Side-chain changes in a nanobody designed against a Klebsiella AP2 domain-containing protein

The target is an AP2 domain-containing protein from Klebsiella, possibly a single domain of it: MSNVGMQKNNSSGFIGVFWASREAKWMAVVAHNKKNIRLGMFDCPIQAALAYNAGALKYHGSYAQKKVEINIKAIELARAE

The starting nanobody, numbered sequentially along its chain, is: QVQLQESGGGLVQAGGSLRLSCVASGRTISTDFIVWFRQAPGKERKFVAAIYDEQTFYAESVKGRFTISRDNAKNTVHLQMNSLKPEDTAVYYCHSTDSPSGAGYWGKGTQVTVSS

In silico complex, binder last:
């Protein structure tokens, strides 16, 4: 089964955004060429999601479109809550 | 109220150029995540280009032909489209996401038609 959109252990609700408990920050990560590239750490998970979107577009181009759109929608939903 | 308005679309011959603008009112978009999408009749909406944090990103089909840029003095994002092809024909939409609030806004779209 594909976990398109979200990983099972991802508590943020955003693709590529994970809580880093030791730093007490949200970390944005993109996978590229079998490596996890750390895109930054943020106090706000929305900023991390935007950093993920930018990184995904940088490394994957058009193949990132679905993930970027999922995160845009997830950001909108999180804001409404 | 926050609004995004696209302009600059029209009919152009293949090989020609158009410059699209996405102008914001009601808020400053200088730090927003801005994406241009396009949608041809009967097709899904497709990513074209994005700008965020002074970085730009392009769909492979438009690299080298399209340039996204930001004019913060005019609260505007532009899409310069050169070497246009019939397959570039679509309605072009801009979308902005505010950082860090996440507020999202869509423009109404502007039609680009490229004739052979």
């Amino acid at each position: 089964m594909s976990n398109v959109g979200m990983q099972k252990n991802n508590s943020s609700g955003f693709i590529g955004v994970f809580w880093a408990s030791r730093e007490a920050k949200w970390m944005a990560v993109v996978a590229h060429n079998k490596k996890n590239i750390r895109l930054g750490m943020f106090d706000c998970p929305i900023q991390a999601a935007l950093a993920y979107n930018a990184g995904a577009l940088k490394y994957h181009g058009s193949y990132a479109q679905k993930k970027v759109e999922i995160n845009i929608k997830a950001i909108e939903l999180a804001r409404a809550e | 109220q926050v609004q995004l308005q696209e302009s600059g679309g029209g009919l152009v011959q293949a090989g020609g150029s158009l410059r699209l603008s996405c102008v914001a009112s009601g808020r400053t978009i200088s730090t927003d995540f801005i994406v241009w999408f396009r949608q041809a009749p009967g097709k899904e909406r497709k990513f074209v280009a994005a700008i965020y944090d002074e970085q730009t990103f392009y769909a492979e089909s438009v690299k080298g032909r399209f340039t996204i840029s930001r004019d913060n003095a005019k609260n505007t994002v532009h899409l310069q489209m050169n070497s246009l092809k019939p397959e570039d024909t679509a309605v072009y939409y801009c979308h902005s996401t505010d950082s860090p609030s996440g507020a999202g806004y869509w423009g109404k779209g502007t039609q680009v038609t490229v004739s052979s």

Every structure and binding effect described here is a computational prediction rather than a measurement.

The first variant changes the binder's CDR3: S to A at position 99, P to Y at 100 and S to T at 101. Originally, S99 grazes target Q47 and L50, P100 packs against Q47, and S101 forms a backbone hydrogen bond with target R79. The combination is predicted to be beneficial, and it becomes the parent, the design on which further mutations are made. T101 keeps the bond, A99 and Y100 touch the target only lightly around I46 and Q47, and binder H95 loses its packing on target I72. These contacts do not explain the gain.

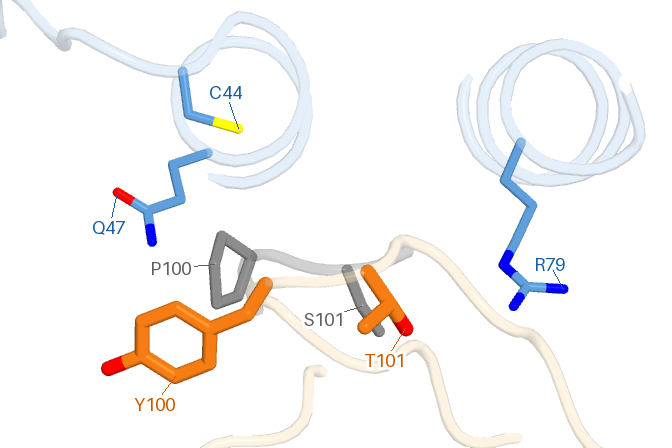
P to Y at position 100 and S to T at 101 beside target C44, Q47 and R79, with old side chains gray, new ones orange and target residues blue. The close-ups each come from a single predicted structure, whose polar contacts are dashed; the discussion ignores those that don't recur across predictions.

The next variant carries D to I at position 98 and A to Y at 99, where D98 skims target I46 and A99 skims I46, Q47 and L50. The predicted effect is strongly deleterious. No reliable complex emerges, so new contacts cannot be assigned. Removing the aspartate may disturb the loop's shape, or a rigid ring may fit poorly against the target helix.

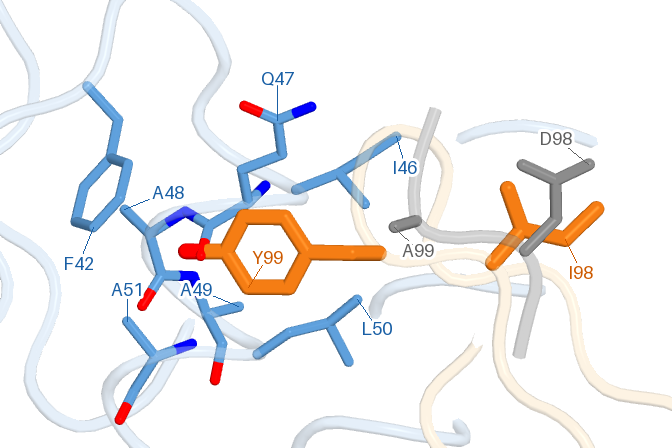
D to I at position 98 and A to Y at 99, overlaid on the parent's pose near target I46, Q47 and L50.

A to L at position 59, in CDR2, is paired with T to F at 101. The parent's A59 lies at the fringe of target S62, while T101 holds the backbone bond to R79. This pair is predicted to be deleterious. L59 remains peripheral, and F101 only brushes target I46 and R79. Although binder T97 gains packing on target I75, the bond to R79 disappears, a plausible cost of placing a bulky ring here.

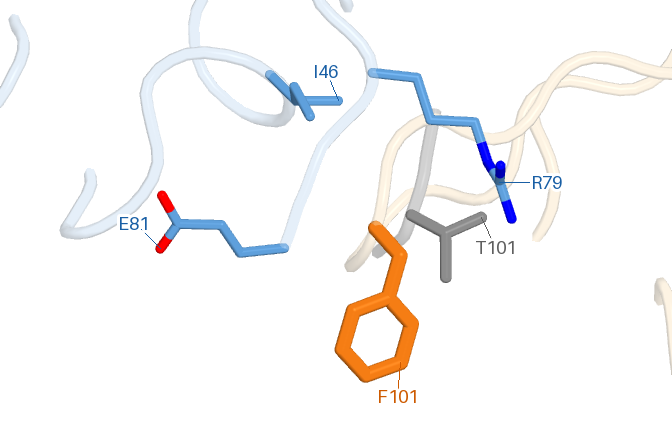
T to F at position 101, with target I46, R79 and E81.

Another variant combines Y to F at position 52, A to S at 99 and A to L at 103. Y52, in CDR2, rests on target L50, A99 lightly touches the same helix, and A103, in CDR3, rests on target R79. Together they are predicted to be highly deleterious. F52 and L103 retain their partners, and S99 adds a backbone hydrogen bond to target Q47, but binder F33 loses contact with target V68. The larger leucine may nudge the binder out of register, though the contacts hardly account for so large a loss.

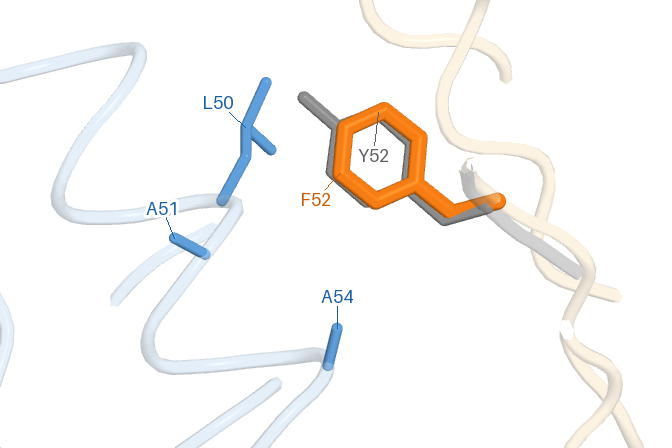
Y to F at position 52, with target L50, A51 and A54.

T to A at position 101 and Y to L at 105 alter the CDR3 residue bonded to target R79 and one with no stable target contact. A deleterious effect is predicted. A101 preserves the backbone bond and L105 stays uninvolved. Binder A103 loses its packing on R79, while F33, H95 and T97 gain packing on target L57, I72 and I75, respectively. The smaller side chains may support the loop less well, an effect that added contacts need not offset.

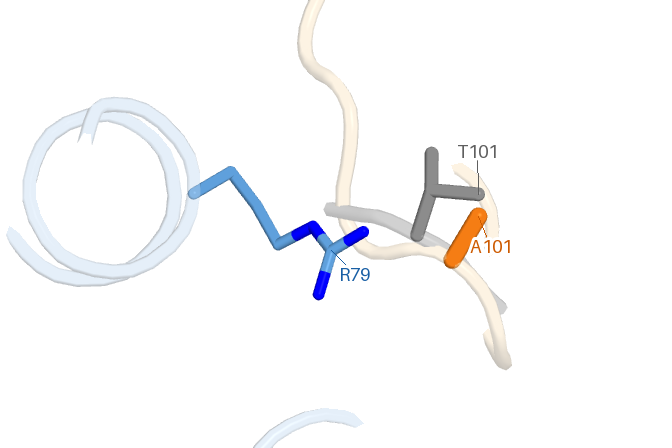
T to A at position 101, with target R79.

I to T at position 34, in CDR1, is combined with A to Q at 99. I34 has no persistent contact with the target, and A99 only grazes I46, Q47 and L50. The variant is predicted to be beneficial and replaces the parent, so T34 and Q99 are carried forward alongside Y100 and T101. Q99 hydrogen-bonds to target Q47, and binder H95 packs on target I72 again. Glutamine's flexible reach and its amide, which both donates and accepts hydrogen bonds, probably suit this polar spot. T34 still makes no steady contact, but it may contribute indirectly.

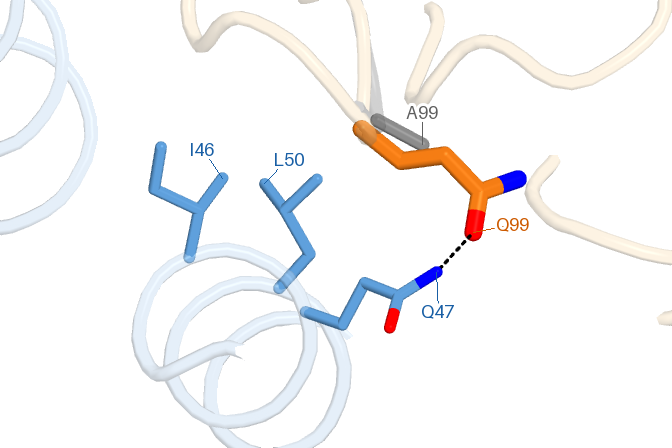
A to Q at position 99, with target I46, Q47 and L50.

The following variant has F to I at position 33, F to W at 57 and A to L at 103. F33, in CDR1, covers target L50, N53, A54, L57 and V68. F57, in CDR2, lies on target A54, L57 and K58, and A103 meets R79. The outcome is predicted to be severely deleterious, with no dependable binding mode. Isoleucine lacks the flat face of phenylalanine and tryptophan needs more room, so either could spoil the fit to this largely hydrophobic patch, and L103 may add to the damage.

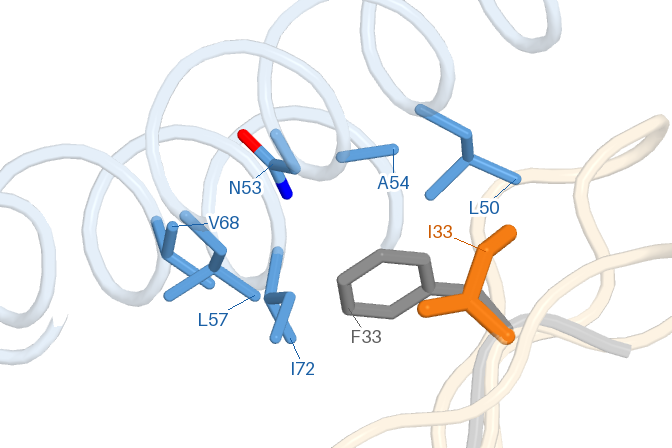
F to I at position 33, overlaid on the parent's pose among target L50, N53, A54, L57, V68 and I72.

H to S at position 95 accompanies Y to F at 100. At the base of CDR3, H95 packs on target I72 and hydrogen-bonds to E76, whereas Y100 merely brushes target I46 and Q47. The prediction is strongly deleterious. S95 makes no lasting contact, F100 stays marginal near target C44 and Q47, and binder W106 picks up a hydrogen bond to E76. The loss of histidine is the likelier cause, since its ring offers both packing surface and polar nitrogens at a distance serine cannot reach.

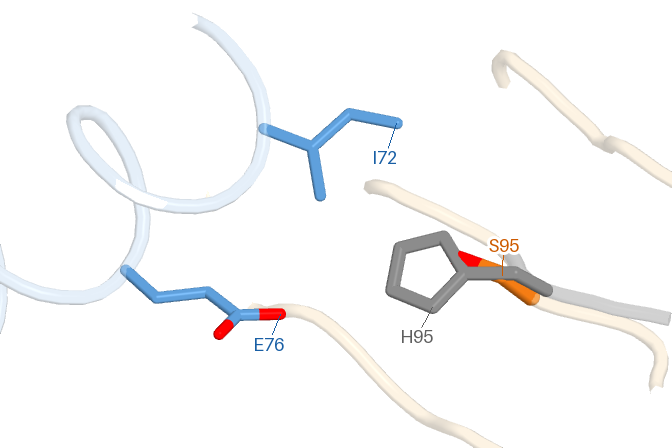
H to S at position 95, with target I72 and E76.

F to I at position 57 and Y to D at 100 replace the ring lying on target A54, L57 and K58 and the ring skimming I46 and Q47. These mutations are predicted to be deleterious. I57 keeps the same partners, though a branched side chain may cover them less well. D100 hydrogen-bonds to target Q47, while binder Q99 gives up its own bond and simply packs there. The new bond thus appears to be an exchange rather than an addition.

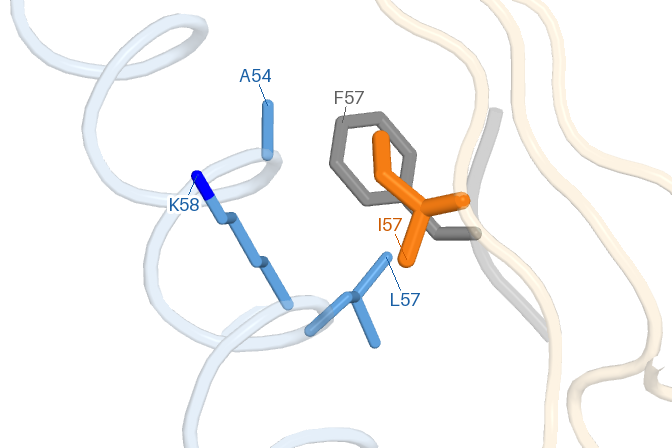
F to I at position 57, with target A54, L57 and K58.

A further variant introduces Y to Q at position 52 and T to D at 101, where the parent packs on target L50 and bonds to R79, respectively. It is predicted to be very deleterious. Q52 makes only glancing contact with target L50 and A54. D101 keeps the backbone bond but shows no salt bridge to the arginine. Binder Y100 now packs on target Q47, and Q99 loses its bond there. Part of the penalty probably comes from offering a polar amide to a leucine that an aromatic ring had covered.

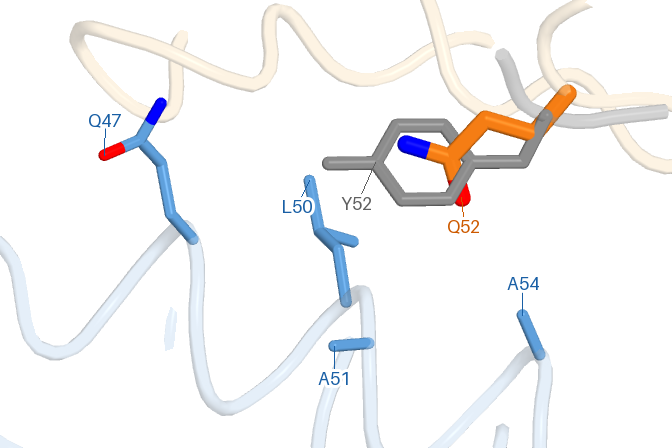
Y to Q at position 52, with target Q47, L50, A51 and A54.

F to W at position 33, Y to H at 100 and A to P at 103 are made together. They affect the ring spanning target L50 to V68, the light contact with I46 and Q47, and the packing on R79. A large deleterious effect is predicted, and the binder docks differently. W33 sits on target L50, A51 and A54, H100 forms a backbone-to-backbone hydrogen bond with target M41, and P103 grazes target D43. The original arrangement may accommodate neither the larger indole nor proline's constrained backbone.

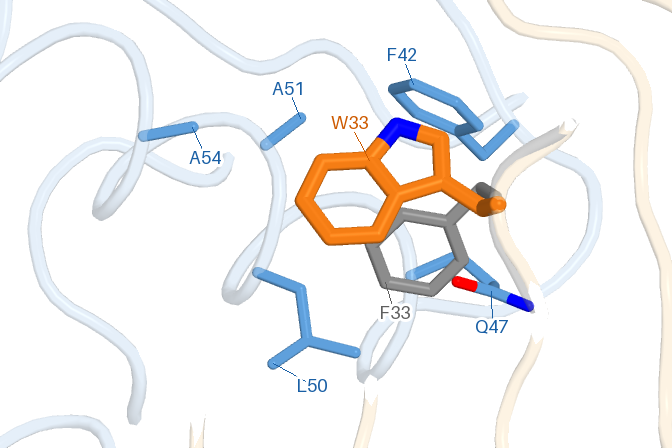
F to W at position 33, with the parent overlaid on the variant's pose near target F42, Q47, L50, A51 and A54.

Within CDR2, A to L at position 50 is coupled with F to G at 57. A50 just reaches target L57, while F57 packs on target A54, L57 and K58. The pair is predicted to be highly deleterious. The new leucine packs on target L57, but the glycine scarcely touches it, and the binder shifts. Binder F33 loses target A54 and V68, and framework F37 moves from target E69 to I72. Bulk added at a neighboring site apparently cannot replace the ring, and may itself displace the binder.

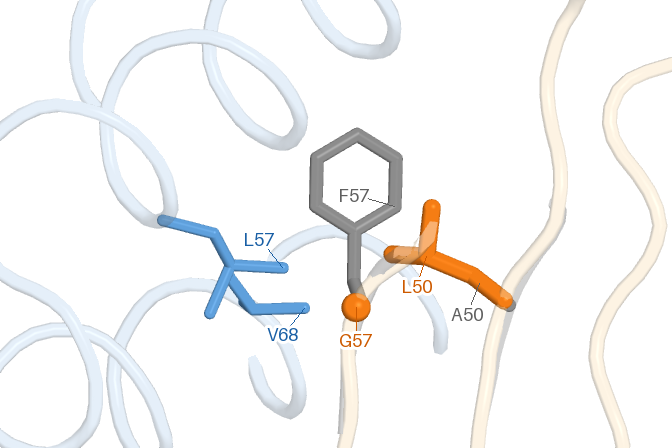
A to L at position 50 and F to G at 57, with the parent overlaid on the variant's pose near target L57 and V68.

Y to F at position 52 returns, now with Q to S at 99. In the parent, these residues pack on target L50 and hydrogen-bond to Q47, respectively. The predicted result is deleterious. F52 still packs on the leucine, but S99 only skims target I46, Q47 and L50. This fits the idea that glutamine's reach is useful, although the missing tyrosine hydroxyl could also matter.

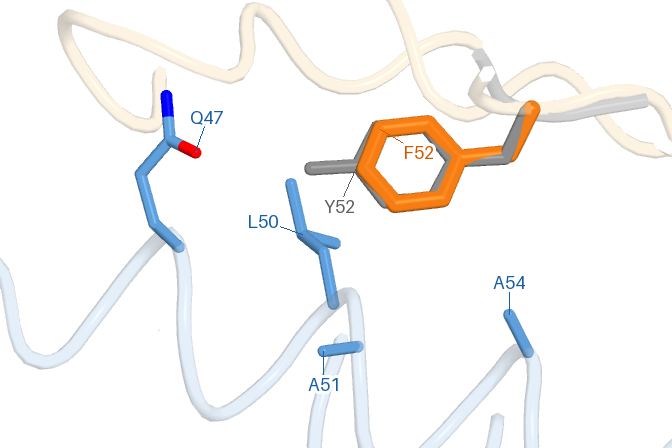
Y to F at position 52, with target Q47, L50, A51 and A54.

Next come F to L at position 33, G to H at 102 and G to N at 104. F33 occupies the hydrophobic patch, while in CDR3, G102 passes lightly over target I46, I75, E76 and R79, and G104 over E76. The set is predicted to be severely deleterious and yields no credible complex. Leucine may underfill the patch, and side chains on the glycines may crowd the target or restrict the turn of the loop.

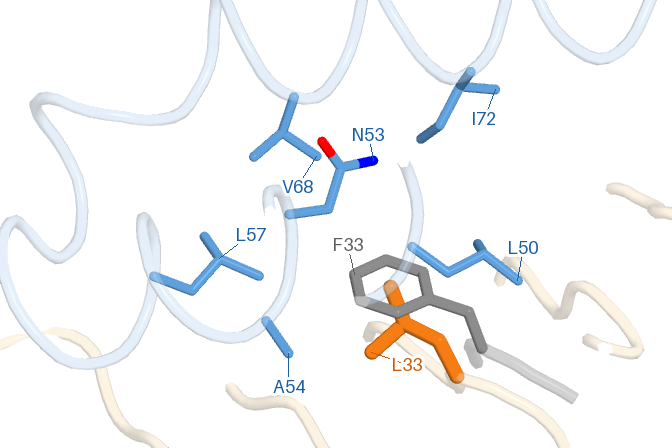
F to L at position 33, with target L50, N53, A54, L57, V68 and I72.

Y to H at position 52, Y to F at 58 and G to L at 102 form another variant. Y52 lies on target L50, Y58 in CDR2 grazes target G61, and G102 skirts I46, I75, E76 and R79. Their joint effect is predicted to be strongly deleterious, and the binder's placement becomes unreliable. The failure of a hydrophobic replacement for G102, like that of a polar one, suggests a lack of space, although weaker packing by histidine could also be responsible.

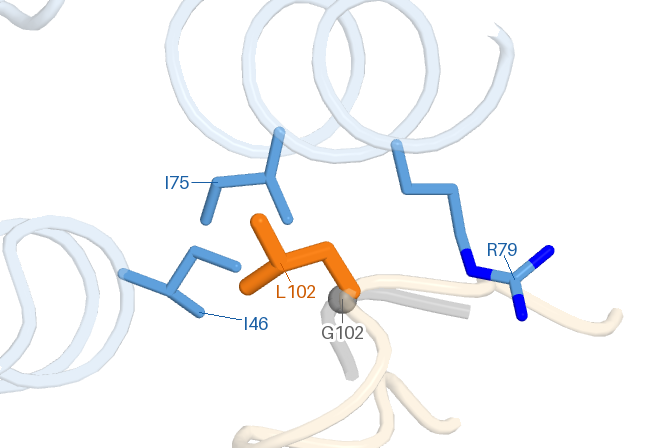
G to L at position 102, overlaid on the parent's pose near target I46, I75 and R79.

T to S at position 101 and A to L at 103 both concern target R79, to which T101 bonds and against which A103 packs. This variant is predicted to be deleterious. Both interactions survive, so the contacts offer no explanation. Every variant containing L103 has fared worse than its parent, which hints that alanine fits better, but the mutation never occurs alone.

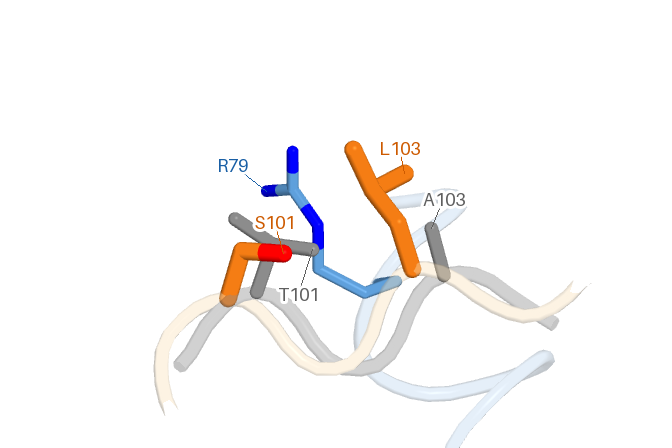
T to S at position 101 and A to L at 103, with target R79.

Y to T at position 52, Y to R at 100 and G to K at 102 change the packing on target L50, the slight contact with I46 and Q47, and the glycine near I75 and R79. The prediction is highly deleterious, with no trustworthy pose. Threonine probably covers L50 poorly, and lysine brings both bulk and positive charge close to the target's arginine.

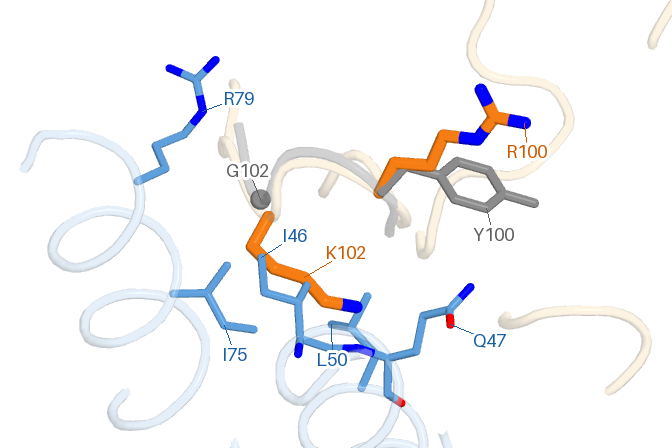
Y to R at position 100 and G to K at 102, overlaid on the parent's pose near target I46, Q47, L50, I75 and R79.

The best design overall carries I to T at position 34, S to Q at 99, P to Y at 100 and S to T at 101. It is predicted to be a large improvement on the start, with a confidently modelled interface, and its sequence is: QVQLQESGGGLVQAGGSLRLSCVASGRTISTDFTVWFRQAPGKERKFVAAIYDEQTFYAESVKGRFTISRDNAKNTVHLQMNSLKPEDTAVYYCHSTDQYTGAGYWGKGTQVTVSS

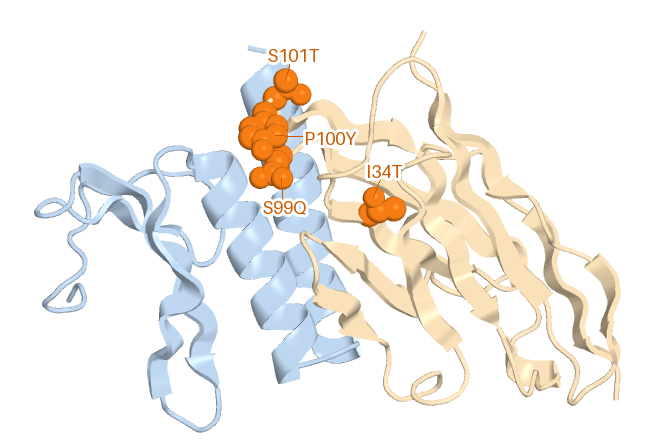
The complete final complex, with the target pale blue, the binder pale orange and side chains that differ from the start as orange spheres.

Because the mutations always come in groups, the needs of single positions remain inferences. The predictions favor aromatic cover for the target's helical patch around L50, A54, L57 and V68, supplied by binder F33, Y52 and F57, with T97 also on L50. The framework extends this surface: F47 packs on target L57 and Q65, F37 packs on E69, and R45 forms a salt bridge with E69, while R45 and F47 make backbone hydrogen bonds with Q65. These framework residues and T97 were never varied.

In CDR3, the predictions favor histidine at 95 for target I72 and E76, glutamine at 99 for Q47, and threonine at 101 and alanine at 103 beside R79, with glycine retained at 102 and probably 104. They disfavor resizing the rings at 33 and 57, putting small or more polar residues at 52, shortening 95 or 99, and adding bulk from 101 to 104. A new contact is no guarantee of better predicted binding, particularly when it comes at the expense of an existing one.